The target was an antibiotic biosynthesis monooxygenase from Bacteroidota. The site was a largely helical surface rich in acidic residues, together with adjoining loops and strands.

Target sequence: MFAAVYSFKVKEGRDDEFIKAWRELTQFIYSFEGSLGSRLHHEGNGTYLAYAQWPNEEVYDKAGDNLPDEADEWRTLMRDACISITTLHKLELIDDLLKDKPSKKADQ

Starting nanobody (VHH) sequence: QVQLQESGGGLVQAGGSLRLSCAASGNPYHLGYMGWYRQAPGKEREFVAAITRSGRTNYADSVKGRFTISRDNAKNTVYLQMNSLKPEDTAVYYCASDRWDYWGQGTQVTVSS

The two are predicted to dock like this:
Amino acid sequence: MFAAVYSFKVKEGRDDEFIKAWRELTQFIYSFEGSLGSRLHHEGNGTYLAYAQWPNEEVYDKAGDNLPDEADEWRTLMRDACISITTLHKLELIDDLLKDKPSKKADQ
Amino acid sequence: QVQLQESGGGLVQAGGSLRLSCAASGNPYHLGYMGWYRQAPGKEREFVAAITRSGRTNYADSVKGRFTISRDNAKNTVYLQMNSLKPEDTAVYYCASDRWDYWGQGTQVTVSS
Repeated sequence: MFAAVYSFKVKEGRDDEFIKAWRELTQFIYSFEGSLGSRLHHEGNGTYLAYAQWPNEEVYDKAGDNLPDEADEWRTLMRDACISITTLHKLELIDDLLKDKPSKKADQ
Repeated sequence: QVQLQESGGGLVQAGGSLRLSCAASGNPYHLGYMGWYRQAPGKEREFVAAITRSGRTNYADSVKGRFTISRDNAKNTVYLQMNSLKPEDTAVYYCASDRWDYWGQGTQVTVSS
């Protein structure tokens, strides 16, 4: 299992717009591009981190072309809300000792 | 590593045209969604235009009808044709890929009245 960690520096006053656009785009990526899902974390001072899971790096590298037109609008809004977006880490899962997973029903 | 190189900027009179290019080199063969952003002095970077791998386009309202984004997948290059340029279009123009850590160094566009 492969994971990517992103950092988002959000423009002042645009946090709610960013979070909504990130959520909408992430749901499309999950549904259409083979992602295993993602978690968004607030680090503070307009900085957010996302941990995104994929079956492997090949699926991650090939992603992008299967999204419907609506996803492009959310991607644009998300990027415009940010000062910068950075890929911090590309990770291979070695061992998984998490006890519980959040229910997908709660996110739908 | 992927590198993005913008070119085609310069000085132009209002009403004129410029064509920007963004050439990609490096490891990944597919760049997917590509976009152009701009930053004027003292302002935040703003969205200009984007294009998907399949060629679907999206534009900021301020440039719609004047700017056209296109791509040549064989050359890993994205273009921005800018027509009917206005002084308000003066900015450094940046190219970006759907791999968000891939930004160009920018190319200056200056539109004089």

All complex structures were predicted, and effects on binding were computed from them rather than measured. Numbering runs sequentially along each chain and follows no antibody scheme. Each variant was made from, and compared with, the best design at that point, called the parent sequence. All mutations were in the binder.

D98L/W100R changed two CDR3 residues. D98 had grazed target A63, G64, R75 and R79, while W100 lay against target Y6, M78, R79 and I85. The pair was expected to hurt binding, and no reliable pose emerged. Arginine may have suited that largely nonpolar patch poorly, although neither mutation was tested alone.

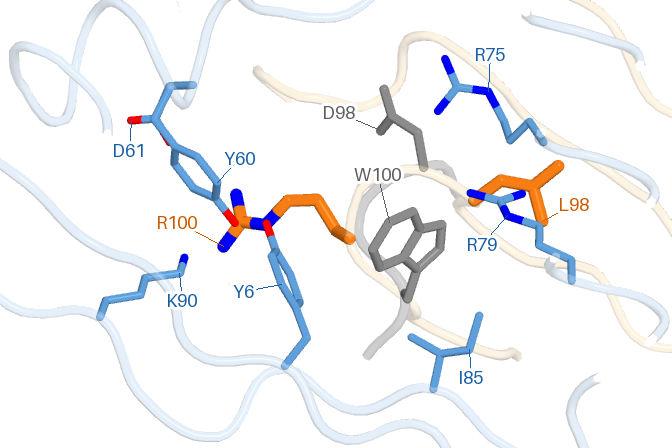
D98L/W100R overlaid on the parent pose near target Y6, R75, R79 and I85, with old side chains gray, new ones orange and target residues blue. Dashes in these pictures mark polar contacts in a single prediction; the discussion ignores those that don't recur across predictions.

Y33A/D98F paired an aromatic residue at position 98 with truncation of CDR1 Y33, which had rested on target D72 and R75 and hydrogen-bonded to target T76. Binding was expected to suffer. The binder could not be placed with confidence; lost packing at 33 or added bulk at 98 could have been responsible.

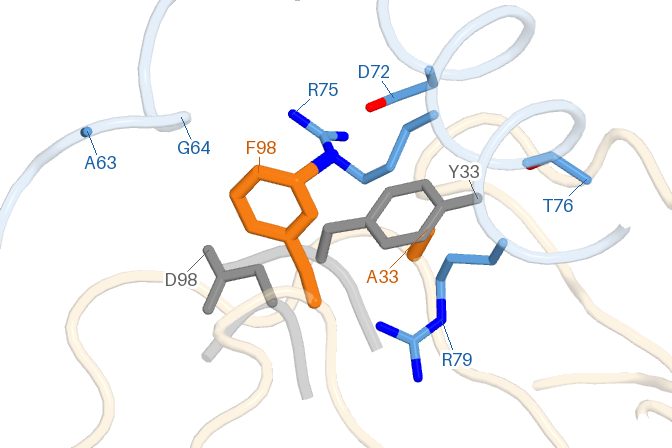
Y33A/D98F near target A63, G64, D72, R75, T76 and R79.

R56Y/D98S replaced the lightly engaged D98 and CDR2 R56, which had formed salt bridges with target D69 and D72. This was expected to hurt. The pose was uncertain, but losing a positive charge beside two carboxylates offered a plausible explanation.

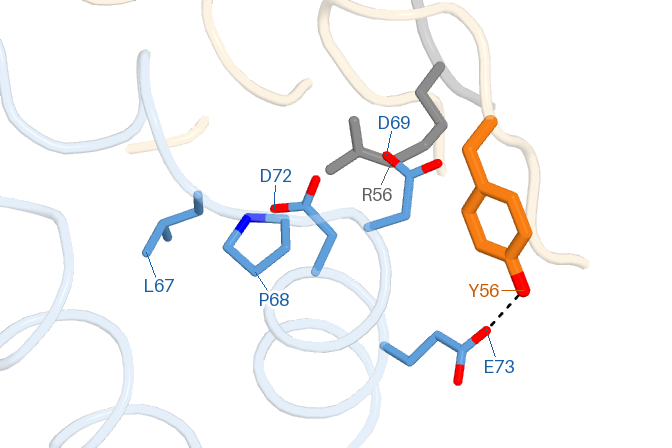
R56Y from the double variant, near target D69, D72 and E73.

R56Y alone removed the same salt-bridging arginine while retaining D98. It too was expected to hurt, and gave no dependable pose. The tyrosine substitution was thus sufficient for a setback in this parent sequence, perhaps because CDR2 was left with too little positive charge.

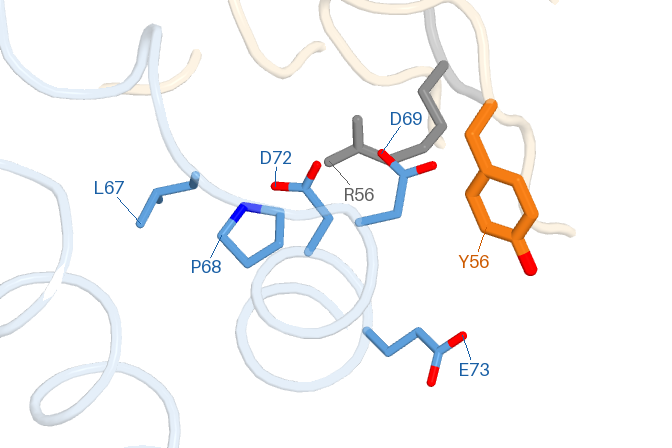
The single mutation R56Y near target L67, P68, D69, D72 and E73.

R56K/D101N kept a cation opposite target D69 and D72 and neutralized CDR3 D101, which had touched target T87. Though conservative, the changes were expected to hurt. With no trustworthy pose, the effect of lysine's shorter reach could not be separated from that of the lost carboxylate.

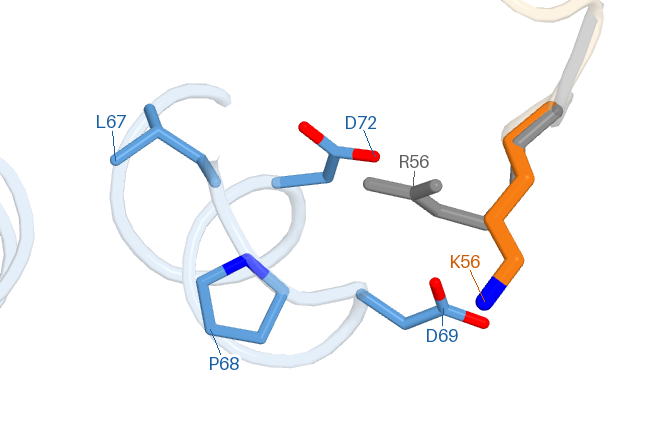
R56K overlaid on the parent pose near target D69 and D72.

N58L altered a CDR2 residue that had only brushed target D72 and T76. It was expected to help greatly and entered the parent sequence. Leucine settled against target E73, probably using the nonpolar stem of the glutamate. Nearby, binder T52 gained a hydrogen bond to target D69, and binder R53 exchanged its salt bridge with target D65 for contact with target L67. The benefit may therefore have involved reseating the whole loop.

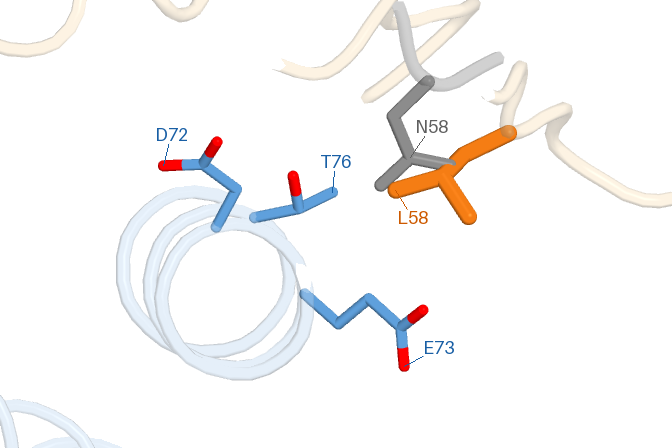
N58L beside target D72, E73 and T76.

T52S removed a methyl group from the CDR2 threonine that contacted target D69 and D72 and hydrogen-bonded to the former. The mutation was expected to hurt severely. Serine merely skimmed target D65, while binder R53 lost a salt bridge to target D72 and binder S54 a backbone hydrogen bond to target D69. The branched side chain may have helped position the loop in this background.

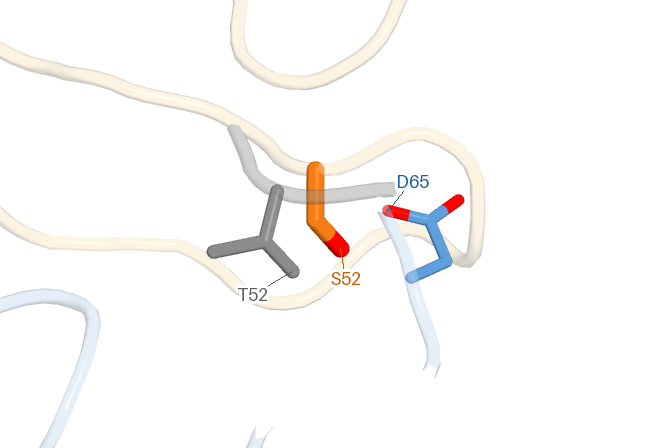
T52S near target D65, with the parent binder overlaid on the new pose.

D98P/R99P placed consecutive prolines in CDR3. The backbones of D98 and R99 had hydrogen-bonded to target R75 and R79, respectively, and R99 also bonded to the target backbone at Y60, D61 and A63. Substantial harm to binding was expected, and no credible pose was found. Proline lacks an amide hydrogen and restricts backbone geometry, so the pair probably disrupted this network.

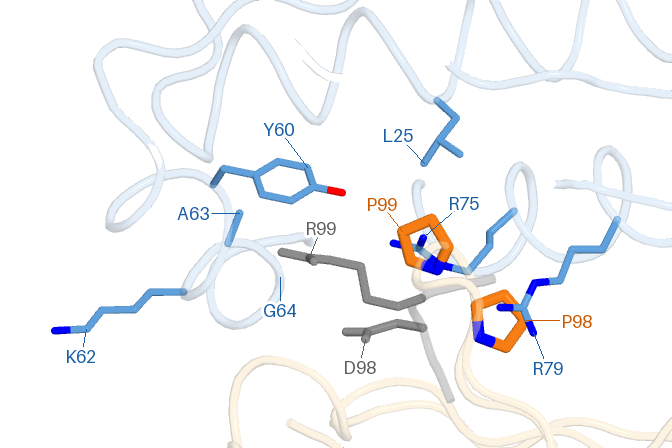
D98P/R99P overlaid on the parent pose near target Y60, A63, R75 and R79.

T52S/D98N again trimmed the threonine contacting target D69 and D72, and neutralized the aspartate lying against target R75. It was expected to make little difference and was not retained. S52 made only marginal contacts, while N98 kept the backbone bond to target R75 and added a hydrogen bond to the backbone of target G64. That bond may have offset the cost of serine, as may a restored salt bridge between binder R53 and target D65.

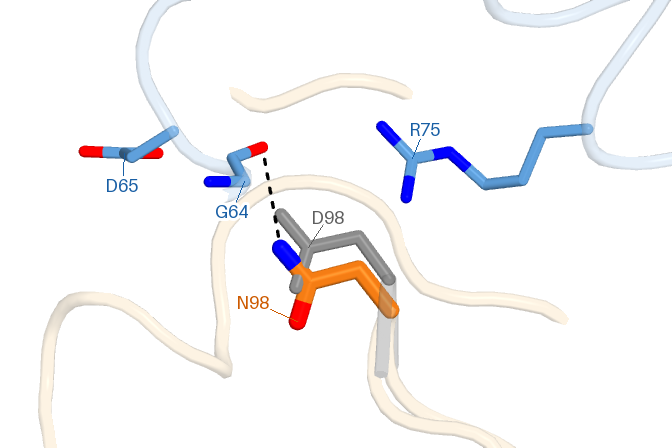
D98N beside target G64, D65 and R75.

Y29I/Y33T exchanged two CDR1 tyrosines for smaller, branched residues. Y29 had leaned on target K62, and Y33 had engaged target D72, R75 and T76. The combination was expected to hurt badly. Its placement was unresolved, and reduced packing at either position could have contributed.

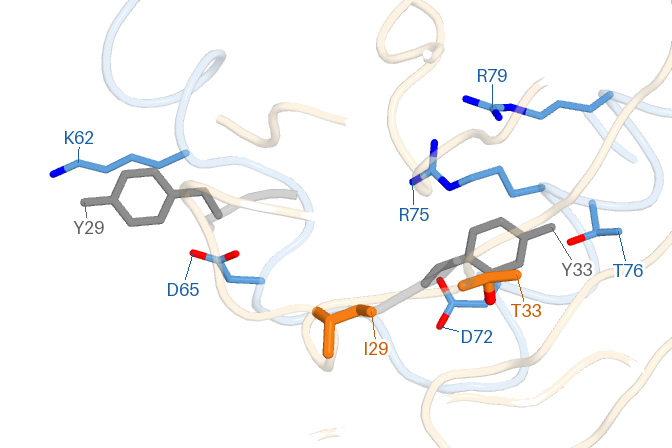
Y29I/Y33T near target K62, D72, R75 and T76.

T52S/L58N changed the threonine at target D69 and D72 and reverted the leucine at target E73. Together they were expected to hurt. S52 scarcely reached the threonine's partners and N58 had no stable contact, consistent with a need for packing at 58. The contacts did not explain why the penalty was milder than for T52S alone.

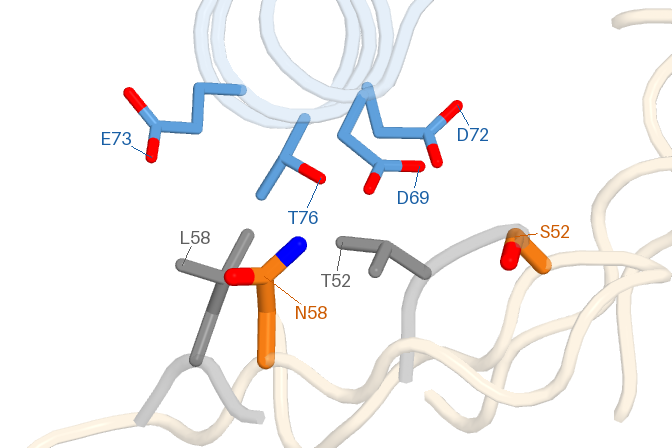
T52S/L58N near target D69, D72, E73 and T76.

L58A/S97G shortened the leucine against target E73 and removed the side chain of CDR3 S97, whose backbone had hydrogen-bonded to target R79. Binding was expected to suffer heavily, and the complex had no well-defined pose. Lost packing, greater loop flexibility from glycine, or both may have been the cause.

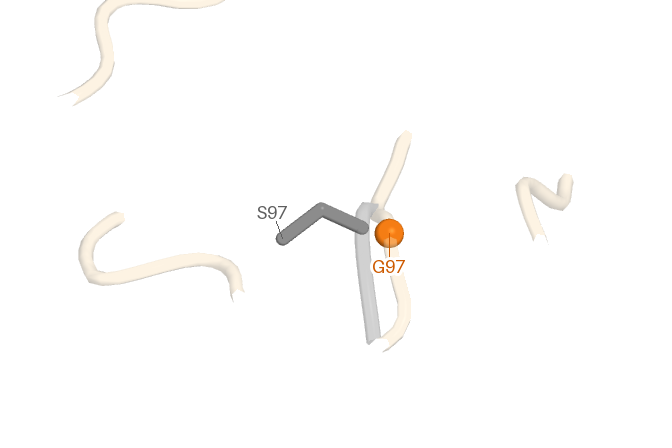
S97G overlaid on the parent pose, with no target residue close enough to draw.

T52R/R56Y moved an arginine within CDR2. T52 had contacted target D69 and D72, and R56 in this parent formed a salt bridge with target E73. The pair was expected to help markedly, and both mutations were carried forward. R52 formed a salt bridge with target D72 and hydrogen-bonded to the backbone of target G64, despite lying near the like charge of target R75. Y56 rested on target D69 and hydrogen-bonded to target E73, and binder N27 gained a bond to target D61. Since R56Y alone had been unfavorable, R52 may have supplied the missing charge, though L58 was now also present.

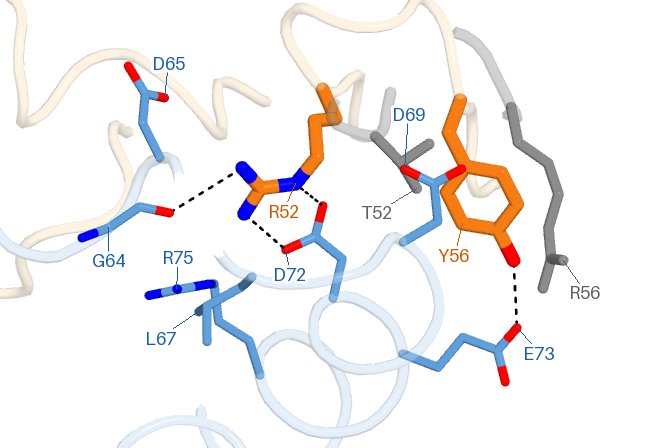
T52R/R56Y among target G64, D69, D72, E73 and R75.

N27D/Y56K changed the CDR1 asparagine bonded to target D61 and the tyrosine spanning target D69 and E73. This was expected to hurt considerably. D27 had no stable contact, possibly because target D61 repelled it. K56 formed a salt bridge with target D69 but lacked the bond to target E73, and binder R52 lost its bond to target G64. New charge pairing evidently did not compensate.

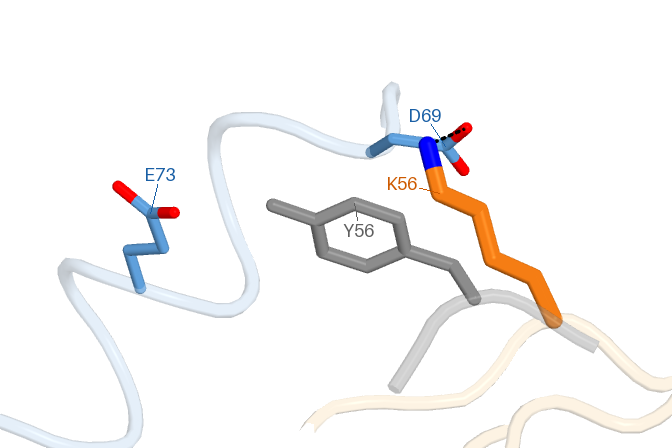
Y56K near target D69 and E73.

D101Y replaced the CDR3 aspartate that now hydrogen-bonded to both the side chain and backbone of target T87. The substitution was expected to hurt sharply and left no convincing pose. A bulky phenol probably could not reproduce the compact carboxylate's two bonds to the strand.

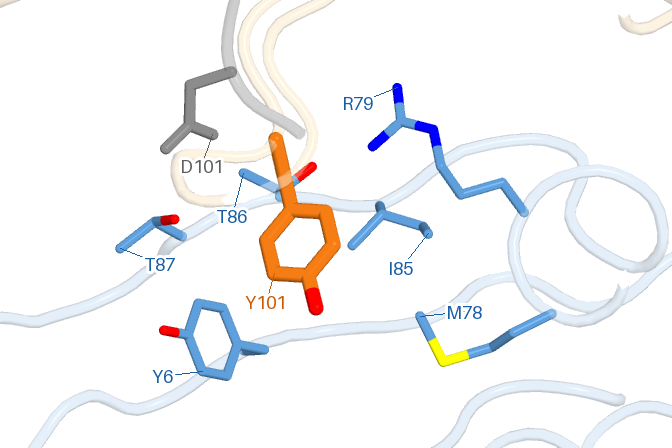
D101Y near target Y6, I85, T86 and T87.

Y29S removed the CDR1 ring resting on target K62. It was expected to hurt. Serine still touched that lysine and added a hydrogen bond to its backbone, but binder R52 lost its bond to target G64. The ring's broader surface may have been worth more than the new polar contact.

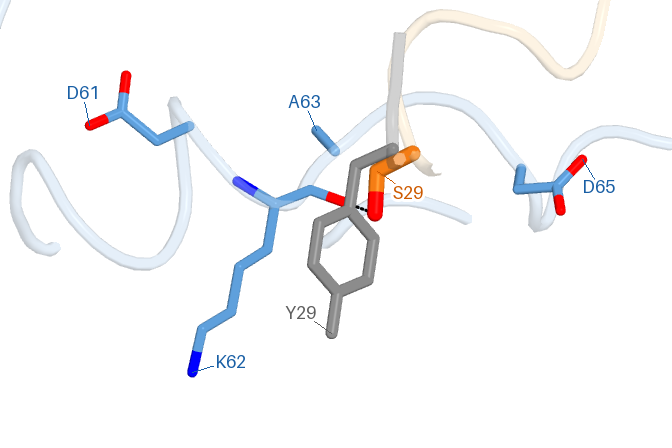
Y29S beside target D61, K62, A63 and D65.

G32R/S97N enlarged CDR1 G32, in slight contact with target D65, and CDR3 S97, backbone-bonded to target R79. The variant was expected to hurt binding greatly. R32 contacted the target loop from A63 to D65 and formed a salt bridge with that aspartate, but N97 had no persistent contact. Binder N27 and H30 lost bonds to target D61, and framework Y37 left target R79, suggesting that the added bulk displaced an established interface.

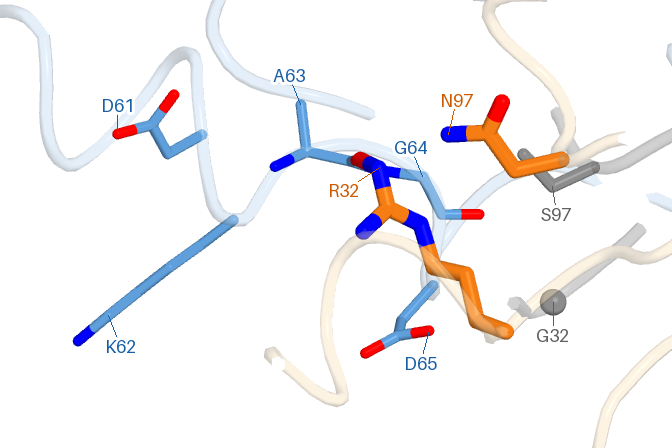
G32R/S97N near target D61, A63, G64 and D65.

Y33L/L58I replaced the tyrosine engaging target D72, R75 and T76 and the leucine against target D72 and E73. These mutations were expected to help and joined the parent sequence. Both residues kept their packing partners, although the hydrogen bond to target T76 disappeared. Binder R52 gained a salt bridge with target D65, and binder H30 and R99 gained hydrogen bonds to target D61. The aliphatic pair may have let neighboring residues fit better, but neither mutation could be credited separately.

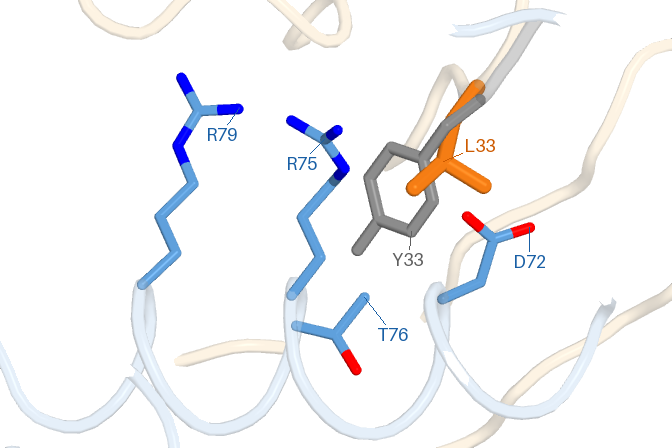
Y33L beside target D72, R75, T76 and R79.

H30Y changed the CDR1 histidine that hydrogen-bonded to the side chain and backbone of target D61. It was expected neither to help nor to hurt appreciably, and the parent sequence was kept. Tyrosine lay against that aspartate and hydrogen-bonded to it, while binder N27 lost its own bond there, suggesting a roughly even exchange.

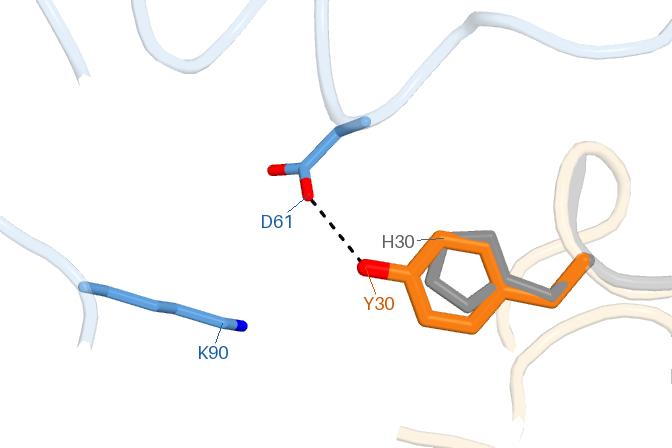
H30Y near target D61 and K90.

The best design overall carried Y33L/T52R/R56Y/N58I relative to the start. Its interface was confidently modelled, and it was predicted to bind far better than the starting nanobody.

Final sequence: QVQLQESGGGLVQAGGSLRLSCAASGNPYHLGLMGWYRQAPGKEREFVAAIRRSGYTIYADSVKGRFTISRDNAKNTVYLQMNSLKPEDTAVYYCASDRWDYWGQGTQVTVSS

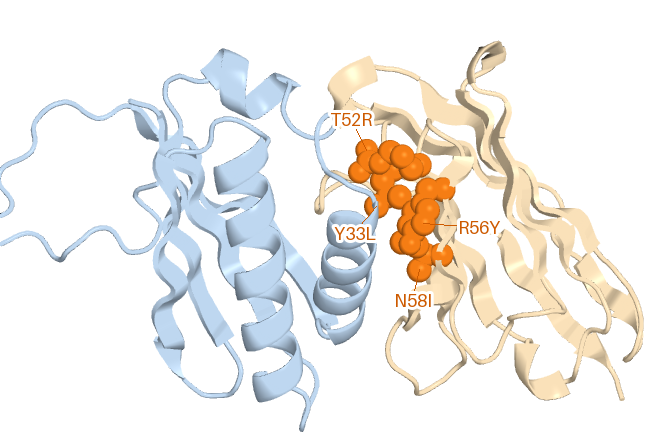
The final complex, with the target pale blue, the binder pale orange and side chains that differ from the start as orange spheres.

Overall, the predictions favored a CDR2 that combined positive charge with packing: arginine at 52 between target D65 and D72, tyrosine at 56 against target D69 and E73 when accompanied by that arginine, and leucine or isoleucine at 58 against target D72 and E73. Only the gain from leucine at 58 was isolated by a single mutation. In CDR1, they favored tyrosine over serine at 29 and accepted histidine or tyrosine at 30, facing target D61. Leucine at 33, introduced with I58, covered target D72 and R75 without needing a hydroxyl.

The favored models also preserved CDR3, with backbone bonds from S97 and D98 to target R79 and R75, R99 reaching the target backbone at D61 and A63, the large aromatic W100 on the patch around target Y6, M78 and I85, and the compact D101 at target T87. The predictions disfavored tyrosine at 101 and serine alone at 52. On the weaker evidence of paired mutations, they also argued against prolines at 98 and 99, arginine at 32 or 100, aspartate at 27, small residues at 33, lysine at 56 and replacement of S97. Even on this acidic surface, an added salt bridge did not improve predicted binding when established contacts were given up around target D61.